# Shaping a nanobody against the chaperone SecB

The target is SecB from Lactobacillaceae, a chaperone involved in protein export. The binder is a 115-residue nanobody, and both chains are numbered sequentially.

Target sequence: MTVLNFEGYRVTNMSYTQNDNFKKPQENLSFNPKFGVRLVTDDVNKAKVILTFASENELPFNVKVTLEGNFKYNASEDEINFGFEKLLRKNATAILFPYLRAIVSQLTTMGNEYQPLLIPAMNIGALLEKKEENNENSETK

Starting nanobody: QVQLQESGGGLVQAGGSLRLSCAASGSLDDSLAATWYRQAPGKQREWVATMILGSPIYYASSVEGRFTLSRDNAKNTVYLQMNSLKPEDTAVYYCNLKDLDGRYWGQGTQVTVSS

Here is the predicted structure of the unmutated complex.
């Protein structure tokens, strides 16, 4: 992480709606949220990282949050020829994740009717990195 | 791959309490949901409680108010605190964890509540 400087974030999407079709579970409760990370490196030494969380149709509310983090980096100080993009995504996600956790908690608490969705401390960077490694293994090297 | 081990079962008199533990071999940090089920002799498996991430938590109506589901990520353990136990709570209790890769089951722990 020698070259990544966090310059702030903004929320580009934040939505909460009640799920009128939700029924209290009687059997197996399914929970399959969507986590997404997208990296944009259009400028030299700049990166934009977009972190997305969504939970739909499985709780008494639907929630979506999208964060956009801005970072500066110096590729010349980091001798990464292999894995640089992966490392950048991992580190940027780790920086942004506490903000995502806070926003999801606050947003779902403000509904003031249902138990909030509380995302615990998680190693989300490692989890998303593992998913990316599986995709890379399915591609020609 | 996560492996689960339940413990804390045993024999208890009606009105008593037990705390079941579900210890995971790996980190709970990746867990999306933790669920307890139970199965009494001659009956079908019954859902007991589910915790989604850190919250929310849902309980079957038969145990709501008496059972409390919790977790301790530092110990990689999920707990089911069972209070005001009834003979009808007699069953083998199973822990289930879900992460992004799949679901994992424990071997079960016996709970017997005597009159």
């Amino acid at each position: 992480m020698t070259v990544l400087n966090f310059e702030g974030y903004r929320v580009t999407n934040m939505s909460y709606t009640q799920n009128d079709n939700f029924k209290k579970p009687q059997e197996n409760l399914s929970f399959n949220p969507k986590f997404g990370v997208r990296l944009v490196t259009d400028d030299v030494n700049k990166a934009k990282v977009i972190l997305t969380f969504a939970s739909e149709n499985e709780l008494p509310f639907n929630v979506k949050v999208t964060l956009e983090g801005n970072f500066k980096y110096n590729a010349s100080e980091d001798e990464i020829n292999f894995g640089f993009e992966k490392l950048l995504r991992k580190n940027a996600t780790a920086i942004l994740f506490p903000y995502l956790r806070a926003i999801v908690s606050q947003l779902t608490t403000m509904g003031n009717e249902y138990q909030p969705l509380l995302i615990p401390a998680m190693n989300i960077g490692a989890l998303l990195e593992k998913k990316e490694e599986n995709n890379e293994n399915s591609e020609t090297k | 791959q996560v492996q689960l081990q339940e413990s804390g079962g045993g024999l208890v008199q009606a009105g008593g309490s037990l705390r079941l533990s579900c210890a995971a071999s790996g980190s709970l940090d990746d867990s999306l949901a933790a669920t307890w089920y139970r199965q009494a002799p001659g009956k079908q498996r019954e859902w007991v409680a589910t915790m989604i991430l850190g919250s929310p938590i849902y309980y079957a109506s038969s145990v709501e108010g008496r059972f409390t589901l919790s977790r301790d990520n530092a110990k990689n353990t999920v707990y089911l605190q069972m209070n005001s136990l009834k003979p009808e709570d007699t069953a083998v209790y199973y822990c289930n964890l879900k992460d992004l890769d799949g679901r994992y089951w424990g071997q079960g722990t016996q709970v017997t509540v005597s009159s």

The site is mostly loop, spanning target residues 22 to 33 and 115 to 123, with helical L127 and K130 alongside. At the start, the binder's CDR2 lies against both stretches, its framework meets the first, and CDR1 and CDR3 reach the helix.

All structures and binding effects here come from computation, with nothing measured. Each variant is compared with the reference, the best design up to that point.

## 1. Positions 32 and 56

Could L to G at position 32 and P to E at position 56 cost the binder some of its grip? Yes, the predicted grip loosens drastically. In the reference, L32 in CDR1 rests on target P33, and P56 in CDR2 on target Q115 and L117. The variant has no reliable placement. Removing a nonpolar side chain or putting charge beside a leucine could each be responsible.

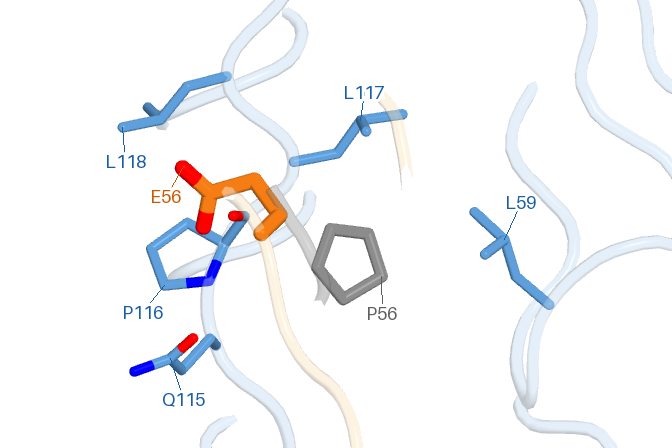
P to E at position 56 near target Q115 and L117, with the old side chain gray, the new one orange and target residues blue. In every panel, a dashed line is a polar contact in that particular model; the text follows the consensus of the predictions, so the two can differ.

## 2. Positions 29 and 99

Will D to V at position 29 and D to E at position 99 let the binder engage more strongly? Yes, more strongly in the model. Binder D29 only grazes target residues 121 to 123, whereas valine settles against target P120, and binder D30 gains a hydrogen bond to the backbone of target N123. Position 99 makes no lasting contact either way. Valine's nonpolar fit is a plausible cause, though not isolated. Both replacements enter the reference.

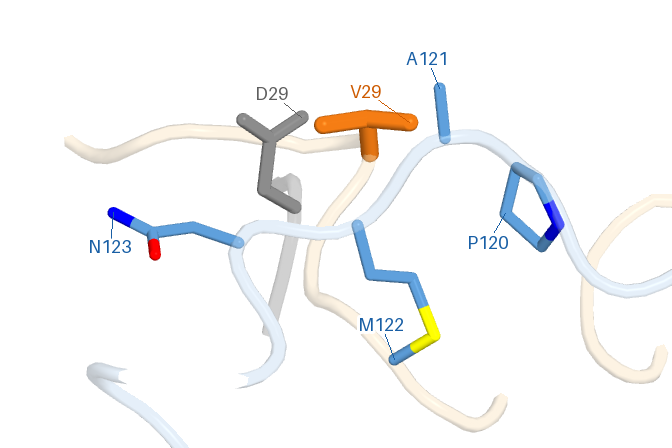
D to V at position 29, beside target P120 through N123.

## 3. Positions 55 and 100

S to F at position 55 with L to Y at position 100: good idea or bad idea for binding? Bad idea; predicted binding drops sharply. Binder S55 hydrogen-bonds to the backbone of target P116 and pairs backbone to backbone with target L118. Phenylalanine gives up these bonds and lies against target L59, F61 and L117. Tyrosine keeps leucine's contact with target L127 and adds F35 and K131. The new contacts apparently cannot offset the lost bonds.

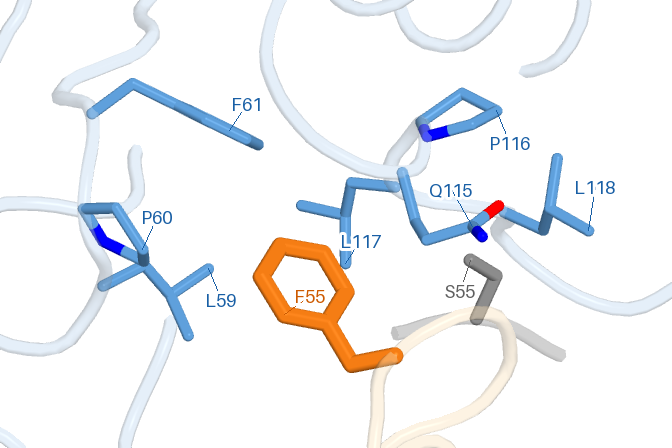
S to F at position 55, with target L59, F61, P116 and L118.

## 4. Position 100

Can you tell me whether L to F at position 100 improves or worsens binding? Neither; the prediction looks neutral. This CDR3 residue still meets target L127 and now reaches F35, while binder V29, T50 and L53 each lose some contact. An aromatic ring seems tolerable here, which points suspicion toward position 55 in the previous variant. The reference stands.

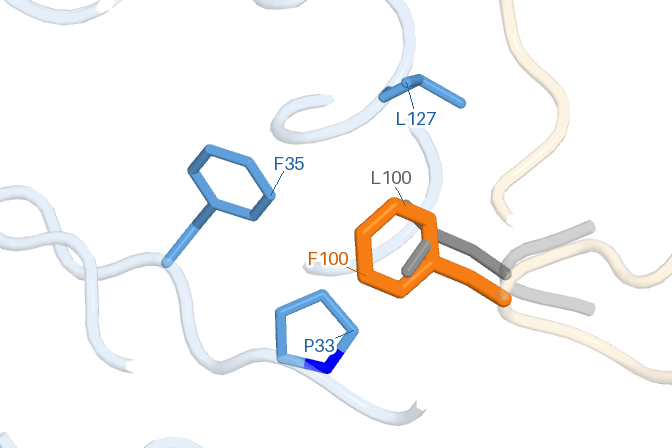
L to F at position 100, near target F35 and L127.

## 5. Position 55

Should S to A at position 55 go into an affinity-maturation round? No; it is predicted to undermine binding severely. Alanine lacks only serine's hydroxyl, yet the hydrogen bonds to target P116 and L118 both go, leaving a faint brush with L117 and L118. Contacts from binder V29, D30 and L53 also fade. The hydroxyl probably holds CDR2 in register with the target backbone.

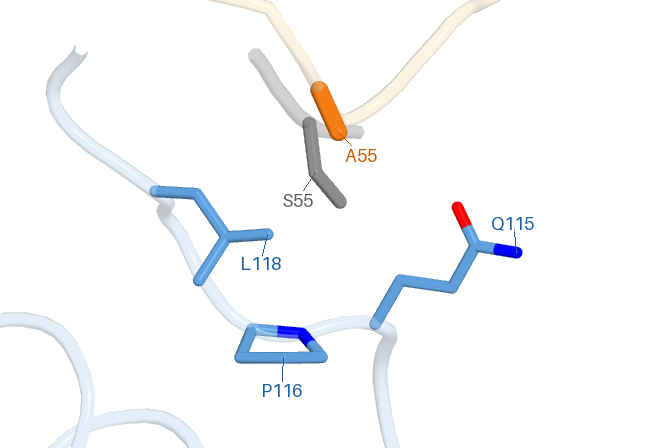
S to A at position 55, beside target Q115, P116 and L118.

## 6. Position 52

Is I to K at position 52 enhancing, neutral or detrimental for affinity? Strongly detrimental, by prediction. Binder I52 nestles against target L29 and F31, and with lysine the complex cannot be modelled with confidence. Burying a charge among these greasy side chains is the likely cost.

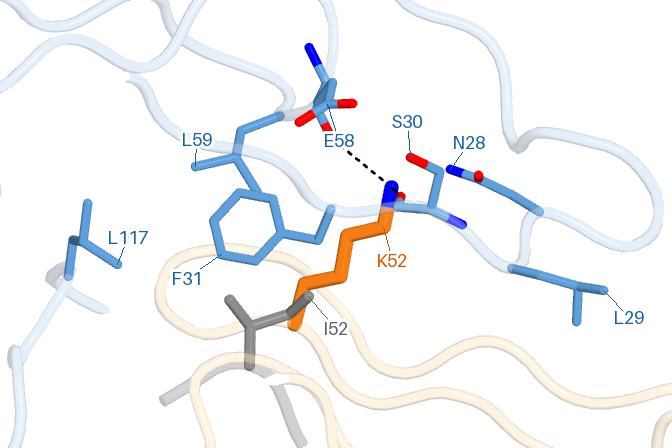
I to K at position 52, near target L29 and F31.

## 7. Positions 53 and 56

Could L to P at position 53 and P to L at position 56 weaken the binder's hold? Yes, the modelled hold loosens. Binder L53 touches target F31, L117, P120 and M122, and proline retains just P120. The new L56 keeps target Q115 but trades L117 for L59 and F61. The binder shifts, and its G54 loses backbone pairing with target L118. Moving a rigid proline may distort CDR2.

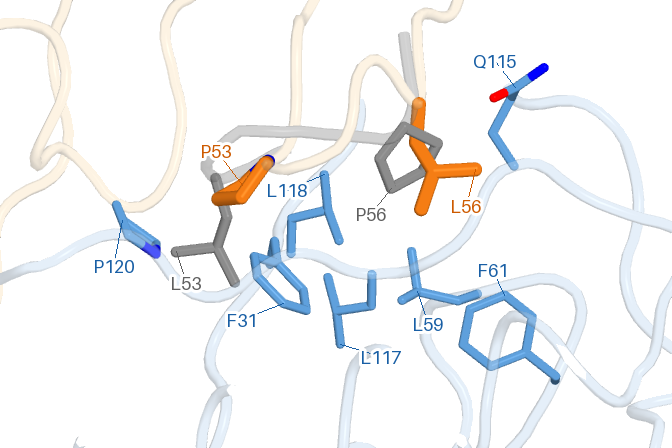
L to P at position 53 and P to L at position 56, with target F31, L59, L117 and P120.

## 8. Position 54

Will G to L at position 54 strengthen engagement with the target? Yes, engagement is predicted to be stronger. Leucine preserves glycine's backbone hydrogen bond with target L118 and adds a side chain lying against L118 and P120. Neighbouring binder L53 exchanges target M122 for I119. Covering this surface while keeping the backbone paired probably explains the gain, and L54 joins the reference.

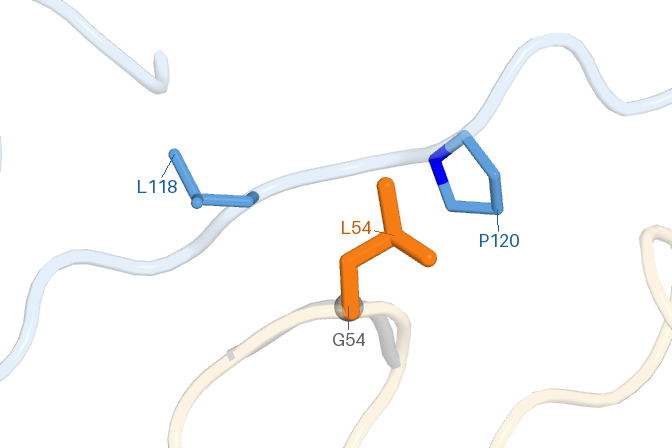
G to L at position 54, beside target L118 and P120.

## 9. Positions 58 and 98

Are Y to F at position 58 and K to Y at position 98 a good idea for binding? Neither good nor bad; computed binding holds steady. The ring at 58 stays on target F22 and P25, swapping L29 for L59 and P60. Tyrosine at 98 hydrogen-bonds to target N32, as lysine does, and also leans on S30, F31 and N32. Contacts lost by binder D30, L32 and W47 may cancel any benefit. Neither replacement is kept.

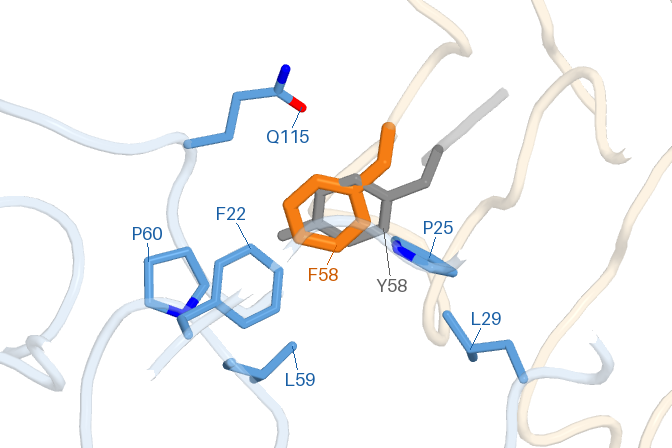
Y to F at position 58, with target F22, P25, L29, L59 and P60.

## 10. Positions 55 and 58

Do S to V at position 55 and Y to L at position 58 improve or worsen binding? They worsen it greatly in the prediction. Valine touches target Q115 and L118 but makes none of serine's hydrogen bonds. Leucine at 58 keeps target F22 and loses P25 and L29. The missing hydroxyl at 55 could suffice, as with alanine, so the cost of losing the ring is unclear.

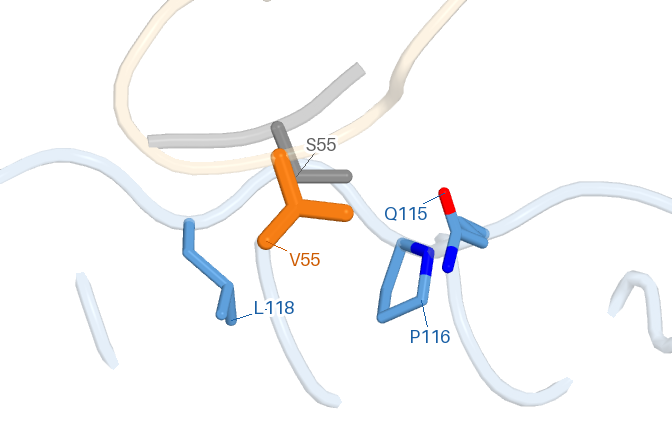
S to V at position 55, near target Q115, P116 and L118.

## 11. Positions 29 and 59

Do V to Y at position 29 and Y to Q at position 59 belong in affinity maturation? They are optional; predicted binding seems unaffected. Tyrosine at 29 leaves target P120 and merely skims residues 121 to 123, while position 59 loses a marginal touch on target K24. Binder T35 and Y37 gain contact with target N28, perhaps compensating. Valine's P120 contact appears dispensable, though the reference is unchanged.

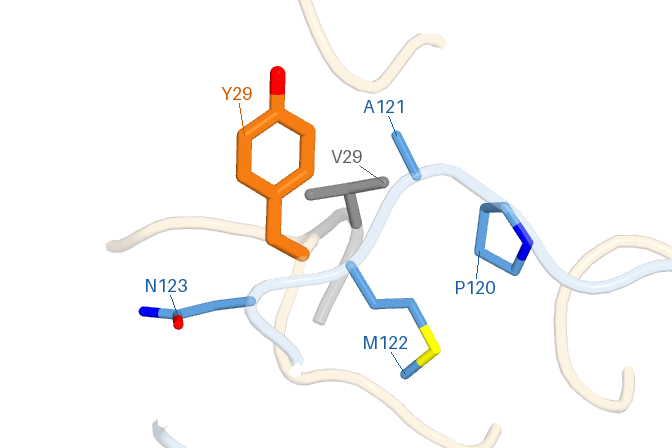
V to Y at position 29, beside target P120 through N123.

## 12. Positions 32 and 52

How would you classify L to W at position 32 together with I to T at position 52? As highly detrimental to predicted affinity. In the reference, binder L32 touches target F31 and P33, and binder I52 touches target L29 and F31. No dependable arrangement emerges for the variant. Tryptophan may crowd this patch, or threonine may be too polar for it.

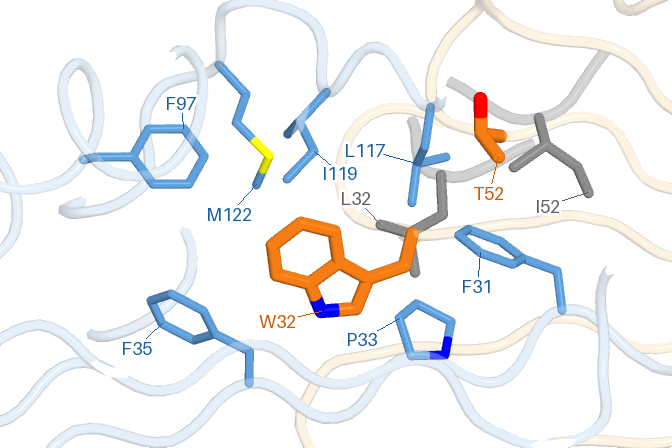
L to W at position 32 and I to T at position 52, around target F31 and P33.

## 13. Position 32

Could L to F at position 32 loosen the grip? No, the modelled grip stays about as before. Phenylalanine keeps target P33, gives up F31 and reaches F35, M122 and L127, while binder D30 loses its contact with L127. The ring seems to redistribute contact without adding strength, and leucine stays in the reference.

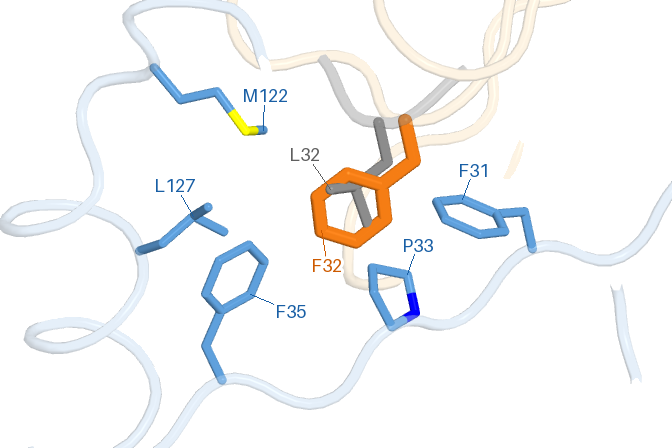
L to F at position 32, with target P33, F35, M122 and L127.

## 14. Positions 54 and 98

Will L to D at position 54 and K to T at position 98 make the binder engage more strongly? No, about as strongly in the model. Aspartate retains leucine's backbone bond with target L118 and its contact with L118 and P120. Threonine loses lysine's hydrogen bond to target N32 and only brushes F31. Having a side chain at 54 may matter more than its being nonpolar, and the N32 bond looks expendable. The reference stands.

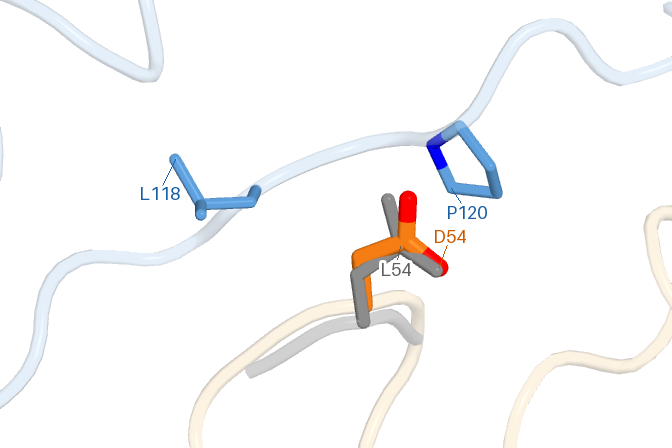
L to D at position 54, beside target L118 and P120.

## 15. Positions 53 and 100

What about L to G at position 53 with L to F at position 100: good idea or bad? Bad idea; expected affinity falls. Binder L53 fits among target F31, L117, I119 and P120, whereas glycine hardly reaches L118 and P120. Phenylalanine at 100 adds target F35 and M122 to L127. Since that replacement alone looks neutral in variant 4, the space vacated at 53 is the likelier cause.

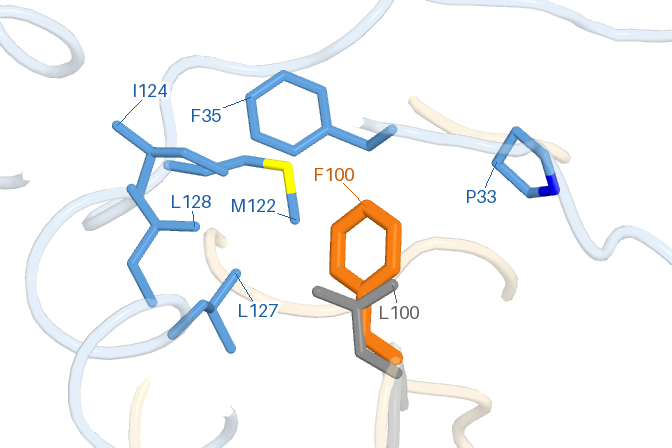
L to F at position 100, near target F35, M122 and L127.

## 16. Position 52

Does I to V at position 52 help or hurt binding? Neither, according to the prediction. The shorter valine lets go of target L29 but stays on F31. Set beside the lysine and threonine variants, this suggests that nonpolar character matters more here than exact length. Isoleucine remains in the reference.

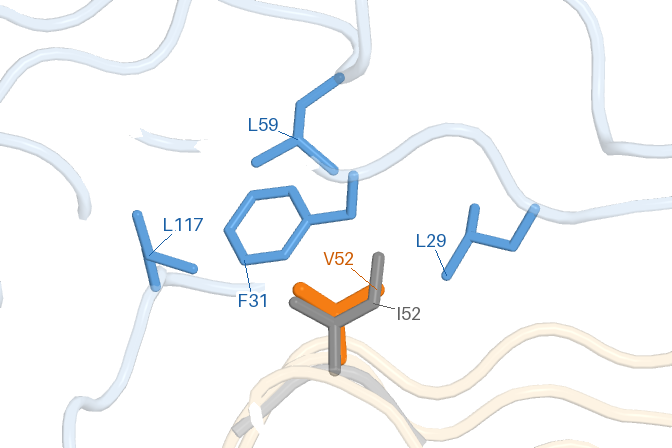
I to V at position 52, near target L29 and F31.

## 17. Positions 30 and 55

Should D to L at position 30 and S to F at position 55 advance to affinity maturation? No; they seem to undermine modelled binding. Leucine at 30 keeps target L127 and adds M122, but forfeits aspartate's hydrogen bond to the N123 backbone. Phenylalanine lies against target Q115, P116 and L118, and this time the backbone pairing with L118 survives. The bond to P116 is lost, as with every replacement of S55, although position 30 may share the blame.

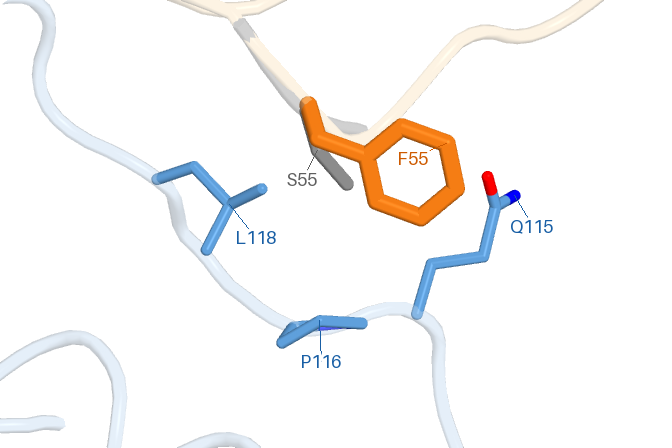
S to F at position 55, with target Q115, P116 and L118.

## 18. Positions 33 and 103

Are A to R at position 33 and R to D at position 103 enhancing, neutral or detrimental? Enhancing, as computed. Binder A33 has no stable contact, but the long arginine reaches the backbone of target L29 with a hydrogen bond. Position 103 goes from grazing that leucine to no lasting contact. Binder T35 and Y37 close in on target N28, while I52 leaves L29. Better polar anchoring of this loop may explain the gain, though neither replacement is isolated. Both are kept.

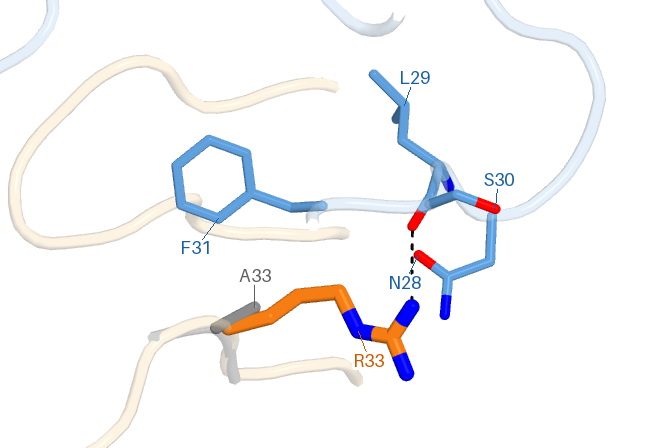
A to R at position 33, beside target N28 through F31.

## The best design and what SecB favors

Variant 18 is the best overall, with a confidently modelled interface and predicted binding far better than at the start. It carries V29, R33, L54, E99 and D103.

Final sequence: QVQLQESGGGLVQAGGSLRLSCAASGSLVDSLRATWYRQAPGKQREWVATMILLSPIYYASSVEGRFTLSRDNAKNTVYLQMNSLKPEDTAVYYCNLKELDGDYWGQGTQVTVSS

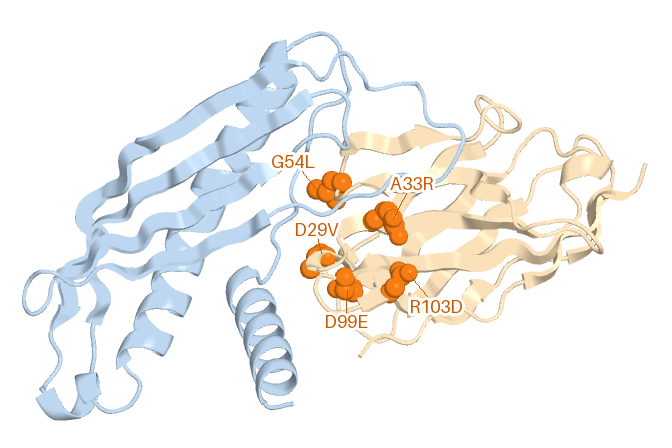
The final complex, with the target pale blue, the binder pale orange and side chains that differ from the start as orange spheres.

The predictions favor a CDR2 that follows the backbone of target residues 115 to 118. Binder S55 is the clearest requirement, with its hydrogen bonds to target P116 and L118. Around it, they favor isoleucine or valine at 52 against target F31, leucine at 53 in the nonpolar patch beside it, and a side chain at 54 covering target L118 and P120. Binder P56 and an aromatic ring at 58 are worth retaining, though the evidence comes only from paired replacements.

Outside CDR2, leucine or phenylalanine suits binder position 32 against target P33, and position 100 against target L127. The best model also has binder R33, T35, Y37 and T50 hydrogen-bonding to the target loop at N28 and L29. Positions 29, 59 and 98 appear more forgiving.

The predictions argue against replacing S55 with a nonpolar residue or putting lysine at 52. Less certainly, they disfavor glycine or proline at 53, and glycine or tryptophan at 32. Extra nonpolar contact seems a poor trade for the hydrogen bonds that align CDR2.